Our starting design is a 121-residue nanobody, set against the phage replisome organizer protein from Lactococcus lactis subsp. cremoris.

Target sequence: MEKEKKTETEELFSNYFSIFTNLSKKNLSRRAMALQVFITLSYEQKERSVIGANNYVEYYKSKNPGDNEAKFSINAYEFLSNMMFEEYQQKVKVKKETLGGLI

Starting nanobody: QVQLVESGGGSVQAGGSLRLSCAASGYTVENGVSAWFRQAPGKGDERVAVINSLFGITNYADSVKGRFTISQDNAKNTVYLQMNSLKPEDTALYYCASFQVSRSGGLTRNWGQGTQVTVSS

This is the structural model for those sequences.
Amino acid sequence: MEKEKKTETEELFSNYFSIFTNLSKKNLSRRAMALQVFITLSYEQKERSVIGANNYVEYYKSKNPGDNEAKFSINAYEFLSNMMFEEYQQKVKVKKETLGGLI
Amino acid sequence: QVQLVESGGGSVQAGGSLRLSCAASGYTVENGVSAWFRQAPGKGDERVAVINSLFGITNYADSVKGRFTISQDNAKNTVYLQMNSLKPEDTALYYCASFQVSRSGGLTRNWGQGTQVTVSS
């Protein structure tokens, strides 16, 4: 194991966490707690957390355009610890506003 | 300085049981993340089990779910792997690992030397 350098875990976590810190600086806290949860995830769950984080941020911004600091967003630690990324594996469609429809 | 010392390996017939121990020093198992890995002949490393005592989380590789149990004894600062219903495919060098996360969010890994498990048909 002497050759273990920067692992997929550290790289995936850095990506995951940067998505949230780019959304809101409130996520600069609790990094160590988030990493401790992230370590316990399976490899597939680690990958899904990055996908979920990207889709969540896209969704949040689309629904909260006036919240420039993302004050009401879920933080990176809670998003992991509650397995919330599983709800965001698909891009959330933005409904078109049309006359008489929700299509 | 973190040191991890495994014991409890050996030879056993298929269907048998073994309990591995990992005595830790320089690292408090209650406050961190511990895992068991294995390396079978001709294969890469596989994480078979992980425990995060801080959040009460355990996770297992699919190949061992329902047969292996990770646990710890905080008073002895020791991590265990209970292996039941052993199969020849479980033959491997088993080694424990610790994961320490600094306040700055850095990750430090420490590895034991391992203990051999051989399961005969």

All structures and binding effects here are computed rather than measured, and may be mistaken. Numbering is sequential along each chain, with no antibody scheme.

The nanobody sits over a target helix and the loop that follows it. Its Val33, Phe99 and Leu107 gather around the target's Ile39, while Val50 and Ile57 cover Thr40. Its Arg47 and Asn59 hydrogen-bond to the loop's backbone, and its Arg109 forms a salt bridge with the target's Glu10. Each trial mutates the parent, meaning the best design so far.

## Trial 1: positions 54 and 107

Lysine in place of Leu54, with isoleucine in place of Leu107, gives a better predicted binder. Neither residue at 54 touches the target consistently. In CDR3, Ile107 keeps leucine's contacts with the target's Glu10 and Ile39 and adds Leu35. Its shape may suit this hydrophobic patch, though the two mutations are not separated. Both carry forward.

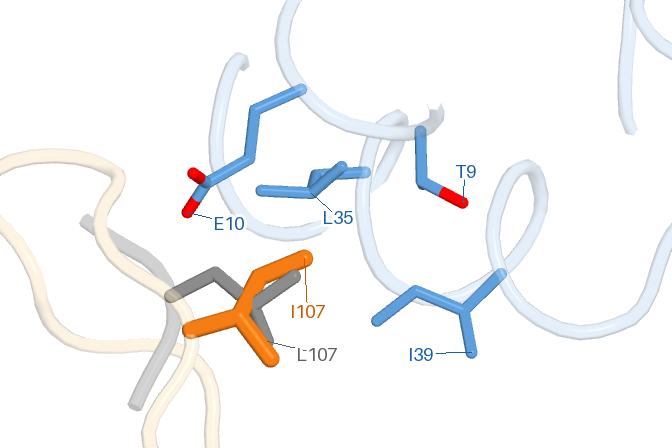
Isoleucine in place of Leu107 near the target's Thr9, Glu10, Leu35 and Ile39, with the old side chain gray, the new one orange and target residues blue. These views use one predicted model apiece and draw its polar contacts as dashes; some don't hold up in repeat predictions, and the text doesn't count them.

## Trial 2: positions 33 and 50

Methionine in place of Val33 and leucine in place of Val50 bring a large predicted loss. Met33 touches the target's Gln36 as well as Ile39, and Leu50 stays against Thr40. But the binder's Phe55 loses Val37, Phe99 loses Ile39, and Asn59 loses a hydrogen bond to Gln45. The extra bulk may push these neighbors away.

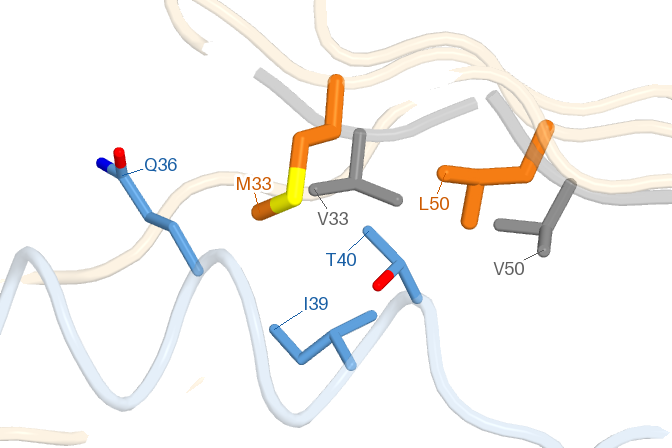
Methionine in place of Val33 and leucine in place of Val50, beside the target's Gln36, Ile39 and Thr40.

## Trial 3: positions 33 and 106

With leucine in place of Val33 and tyrosine in place of Gly106, the design is far inferior by the score. Leu33 retains the target's Ile39 and adds Thr40, while position 106 makes no lasting contact either way. These contacts do not explain the drop.

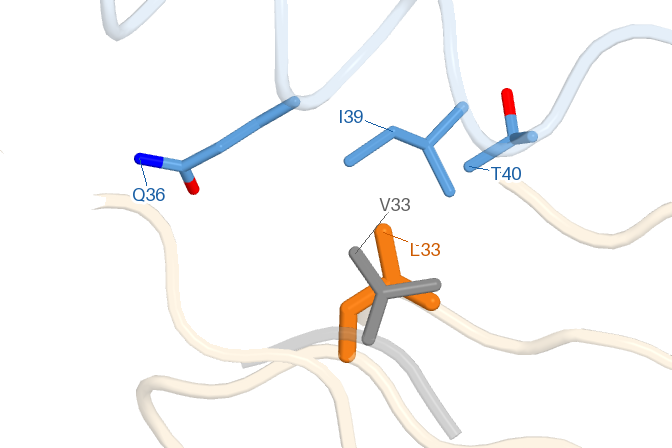
Leucine in place of Val33, with the target's Gln36, Ile39 and Thr40.

## Trial 4: position 52

Leucine in place of Asn52 is predicted to be beneficial. The asparagine in CDR2 only grazes the target's Gln36 and Thr40, whereas leucine rests against both and against Val37. The backbone of the binder's Asn31 also gains a hydrogen bond to Gln36. A nonpolar side chain probably fills this space better than a polar amide. This design becomes the parent.

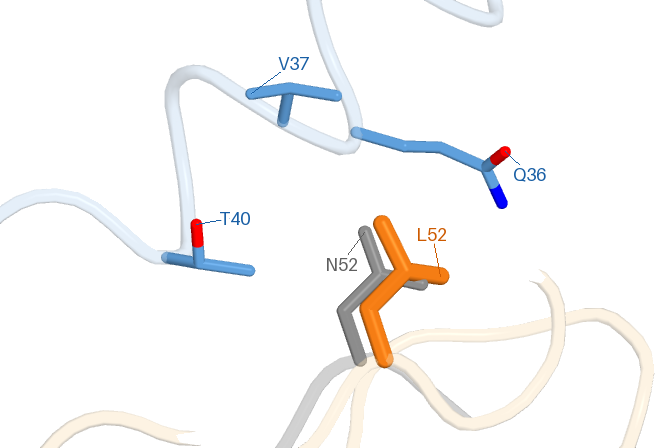
Leucine in place of Asn52, beside the target's Gln36, Val37 and Thr40.

## Trial 5: position 107

Asparagine in place of Ile107 makes a much poorer predicted binder. Isoleucine lies against the target's Glu10, Leu35 and Ile39, but the mutant cannot be placed reliably. An amide is likely a poor partner for the two hydrophobic residues there.

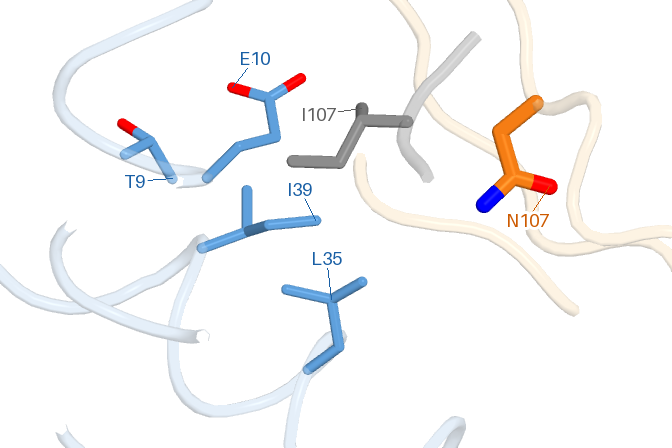
Asparagine in place of Ile107, overlaid on the parent's pose, near the target's Thr9, Glu10, Leu35 and Ile39.

## Trial 6: position 32

Histidine in place of Gly32 is predicted to be neutral. Glycine in CDR1 just brushes the target's Gln36, and histidine finds no consistent partner, so little seems to be at stake. The parent stays.

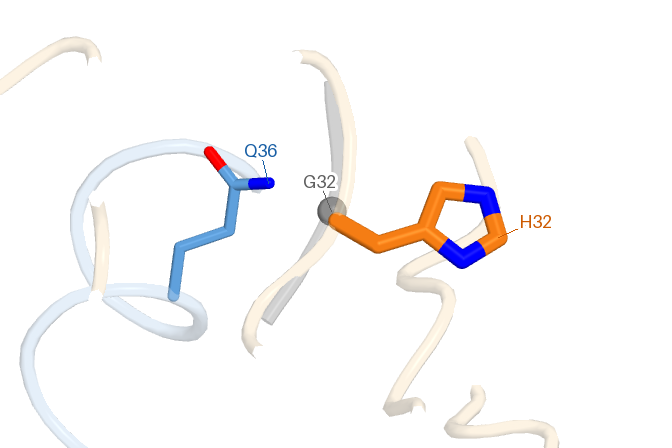
Histidine in place of Gly32, with the target's Gln36.

## Trial 7: positions 33 and 109

Alanine in place of Val33, together with leucine in place of Arg109, is predicted to bind far more weakly. No dependable pose emerges. In the parent, Val33 touches the target's Gln36 and Ile39. Arg109 pairs with Glu10 and, despite their like charges, lies along Lys6 and hydrogen-bonds to its backbone. Alanine offers less surface and leucine cannot form a salt bridge, so either could be responsible.

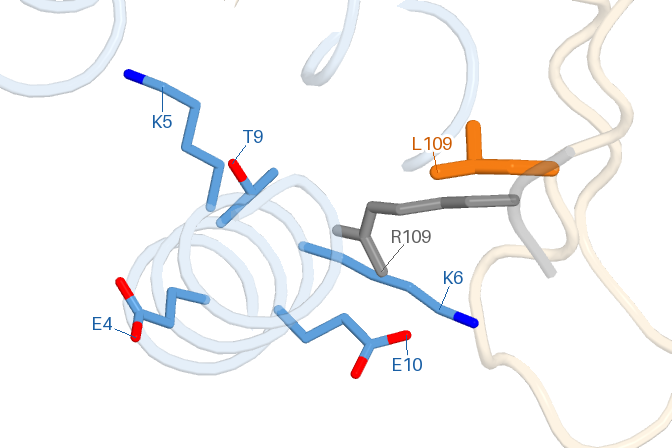
Leucine in place of Arg109, near the target's Glu4, Lys5, Lys6, Thr9 and Glu10.

## Trial 8: position 107

Threonine in place of Ile107 produces a large predicted loss. The binding geometry becomes uncertain. Threonine branches like isoleucine but is shorter and carries a hydroxyl, which suggests that branching alone does not satisfy the target's Leu35 and Ile39.

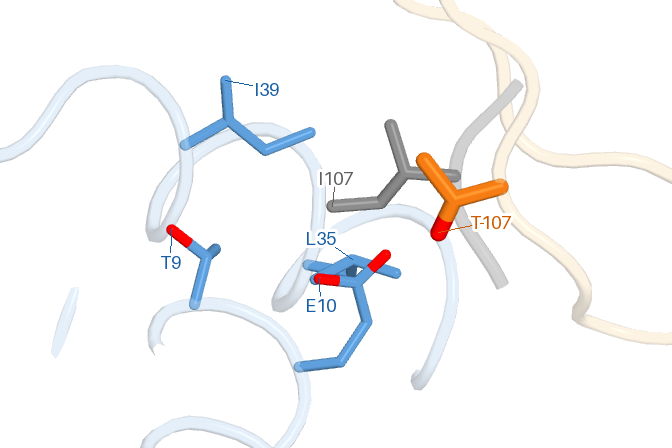
Threonine in place of Ile107, overlaid on the parent's pose, near the target's Thr9, Glu10, Leu35 and Ile39.

## Trial 9: positions 31 and 59

Histidine in place of Asn31 and leucine in place of Asn59 leave the design far inferior by the score. The nanobody shifts to a different pose. Position 31 loses its backbone bond to the target's Gln36. Leu59, whose side chain cannot hydrogen-bond, meets Val37 and Ser81 instead of Gln45 and the Thr40 backbone. Losing these polar anchors may explain the move.

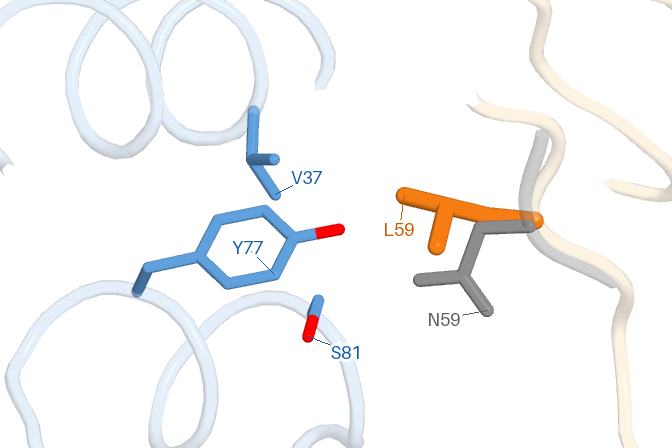
Leucine in place of Asn59, with the old binder overlaid on the new pose, near the target's Val37, Tyr77 and Ser81.

## Trial 10: position 59

Tyrosine in place of Asn59 is predicted to be strongly deleterious. This single mutation leaves the pose unresolved. Asparagine's compact amide seems suited to bridging the target's Thr40 backbone and Gln45, an arrangement a long aromatic side chain is unlikely to reproduce.

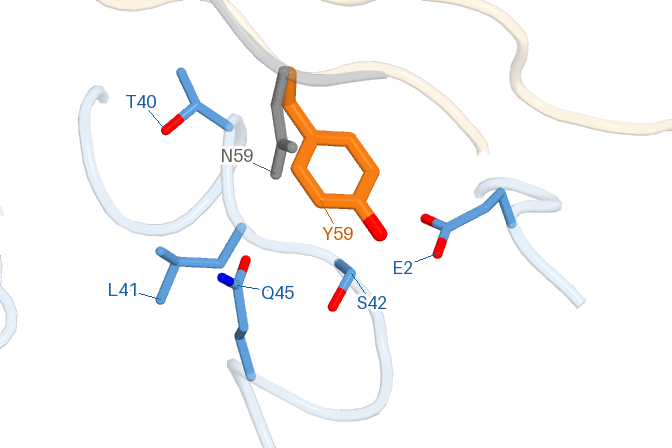
Tyrosine in place of Asn59, overlaid on the parent's pose, near the target's Glu2, Thr40, Leu41, Ser42 and Gln45.

## Trial 11: position 32

Alanine in place of Gly32 leaves predicted binding about level. The faint contact with the target's Gln36 disappears. Elsewhere, the binder's Tyr95 picks up the target's Lys3, and Arg109's charge is no longer close to that of Lys6, without evident benefit. Glycine is retained.

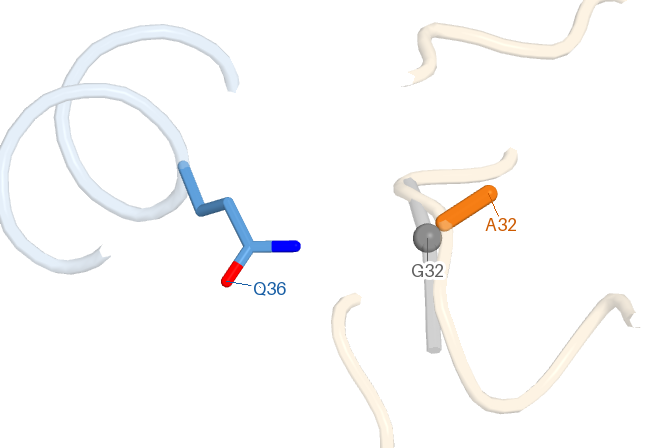
Alanine in place of Gly32, with the target's Gln36.

## Trial 12: positions 33, 55, 99 and 107

Tyrosine in place of both Val33 and Phe99, isoleucine in place of Phe55 and asparagine in place of Ile107 yield a much poorer predicted binder. Its placement is unreliable. Three mutations alter residues around the target's Ile39, and the fourth removes the ring touching Met33 and Val37. Asn107 alone is already costly, so we learn little about the others.

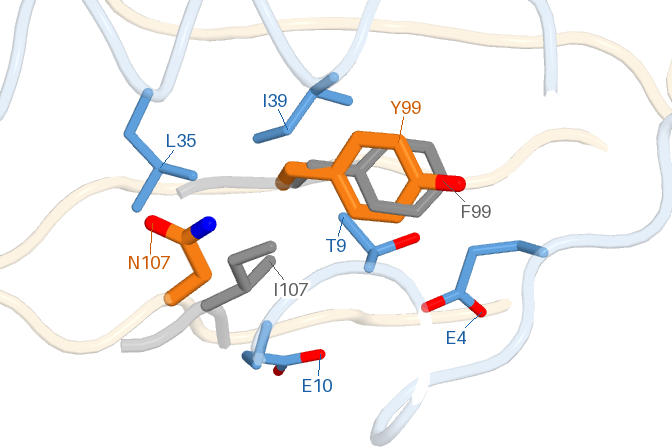
Asparagine in place of Ile107 and tyrosine in place of Phe99, overlaid on the parent's pose, near the target's Glu4, Thr9, Glu10, Leu35 and Ile39.

## Trial 13: positions 31, 32, 33 and 105

Phenylalanine in place of Asn31, leucine in place of Gly32, isoleucine in place of Val33 and alanine in place of Gly105 cause a large predicted loss. No clear pose remains. In the parent, the first three lie by the target's Gln36, and Gly105's backbone bonds to Arg31. Enlarging three consecutive CDR1 residues may crowd the helix.

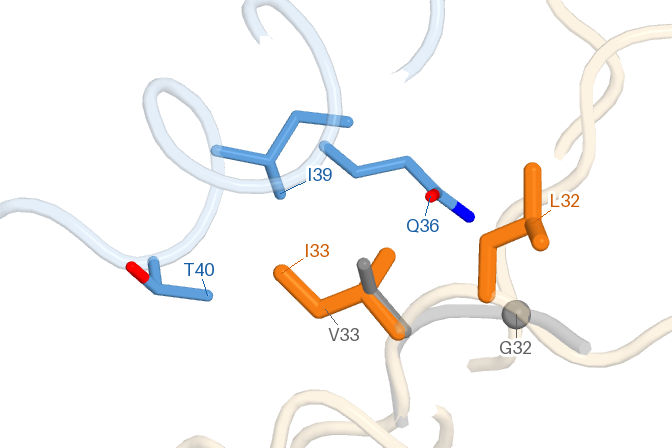
Isoleucine in place of Val33 and leucine in place of Gly32, overlaid on the parent's pose, beside the target's Gln36, Ile39 and Thr40.

## Trial 14: positions 53, 55, 105 and 106

With alanine in place of both Ser53 and Gly105, valine in place of Phe55 and threonine in place of Gly106, the design is predicted to bind more tightly. Positions 53 and 106 still lack persistent contacts. Val55 gives up the target's Met33 and Val37 and merely skims Tyr77, so the ring appears dispensable here. Ala105 trades a backbone hydrogen bond to Arg31 for nonpolar contact with it. The contacts offer no clear explanation, and all four mutations carry forward.

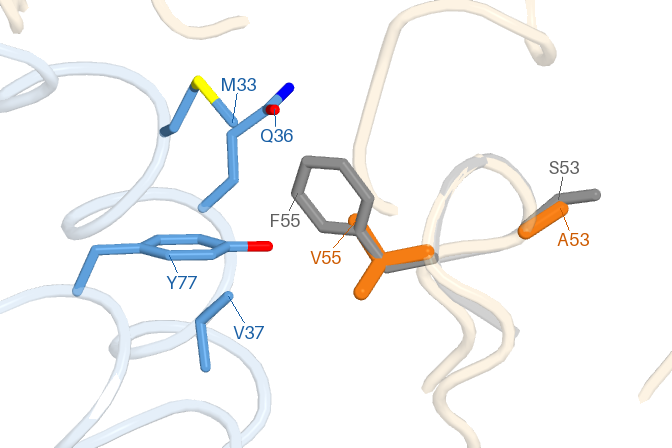
Valine in place of Phe55 and alanine in place of Ser53, near the target's Met33, Gln36, Val37 and Tyr77.

## Trial 15: positions 32, 52, 59 and 105

Aspartate in place of Gly32, methionine in place of Leu52, glutamate in place of Asn59 and proline in place of Ala105 are together predicted to be strongly deleterious. The complex has no well-defined arrangement. Glutamate cannot donate hydrogen bonds as Asn59 can, methionine may fit the target's Val37 and Thr40 less snugly, and proline constrains CDR3. We cannot apportion the loss.

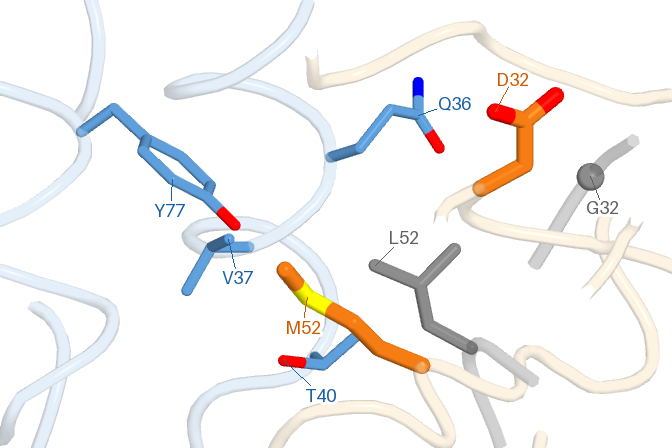
Methionine in place of Leu52 and aspartate in place of Gly32, near the target's Gln36, Val37, Thr40 and Tyr77.

## Trial 16: position 107

Serine in place of Ile107 is predicted to bind much more weakly. As with asparagine and threonine, the pose is uncertain. All three are smaller and more polar than isoleucine, suggesting that the target's Leu35 and Ile39 need substantial hydrophobic cover.

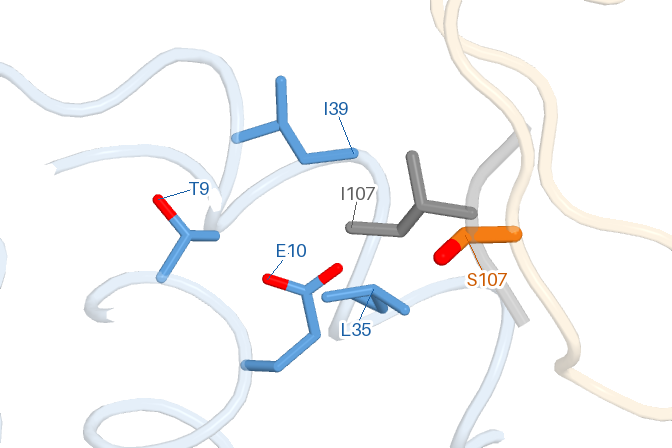
Serine in place of Ile107, overlaid on the parent's pose, near the target's Thr9, Glu10, Leu35 and Ile39.

## Trial 17: positions 50, 57, 105 and 109

Isoleucine in place of Val50, leucine in place of Ile57, proline in place of Ala105 and glycine in place of Arg109 make a far poorer predicted binder. It cannot be positioned with any certainty. The first two reshape the surface facing the target's Thr40, proline changes the residue against Arg31, and glycine removes Glu10's charged partner. Any could contribute.

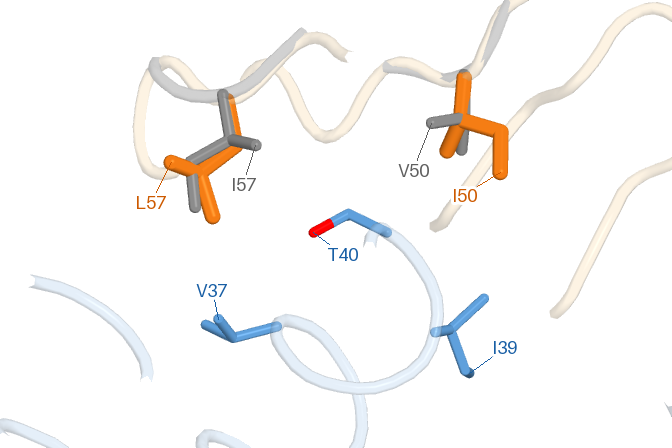
Leucine in place of Ile57 and isoleucine in place of Val50, overlaid on the parent's pose, beside the target's Val37, Ile39 and Thr40.

## Trial 18: positions 33 and 102

Glutamine in place of Val33, with phenylalanine in place of Ser102, is far inferior by the score. No trustworthy pose results. Glutamine brings a polar group to the site facing the target's Ile39, and phenylalanine adds bulk where serine only grazes Ala32. Either might disturb the fit.

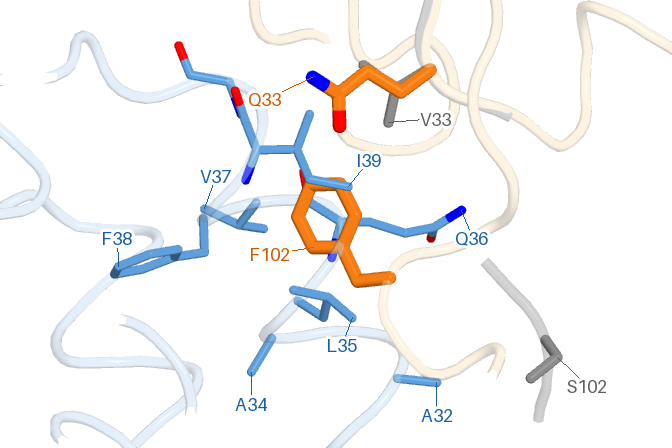
Glutamine in place of Val33 and phenylalanine in place of Ser102, overlaid on the parent's pose, near the target's Ala32 and Ala34 through Thr40.

## What the predictions favor

The best design comes from trial 14 and includes the mutations of trials 1 and 4. It is a far better predicted binder than the start, with a confidently modelled interface.

Final nanobody: QVQLVESGGGSVQAGGSLRLSCAASGYTVENGVSAWFRQAPGKGDERVAVILAKVGITNYADSVKGRFTISQDNAKNTVYLQMNSLKPEDTALYYCASFQVSRSATITRNWGQGTQVTVSS

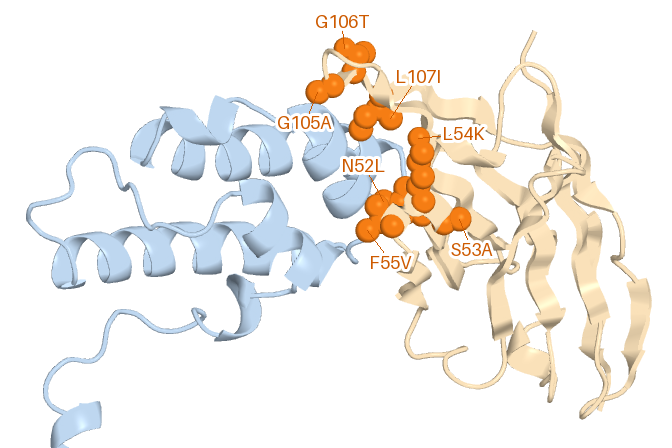
The whole final complex, with the target pale blue, the binder pale orange and side chains that differ from the start as orange spheres.

The predictions favor hydrophobic cover for the target's Leu35, Val37, Ile39 and Thr40. The clearest cases are the binder's Ile107 and Leu52, supported by Val33, Val50, Ile57, Phe99 and Val101. Around them, Asn59 bonds to the target's Thr40 backbone and Gln45, Arg47 to the backbone from Ile39 to Leu41, and Arg109 pairs with Glu10. Arg47 and Val101 are never varied, so their case rests on contacts alone.

Binder position 32 tolerates alanine or histidine, and position 55 need not be aromatic. The predictions argue against small polar residues at 107 and against trading Asn59's amide for a bulky side chain. They also favor keeping Val33 and Arg109, since every design that replaces either fares much worse, though always alongside other mutations.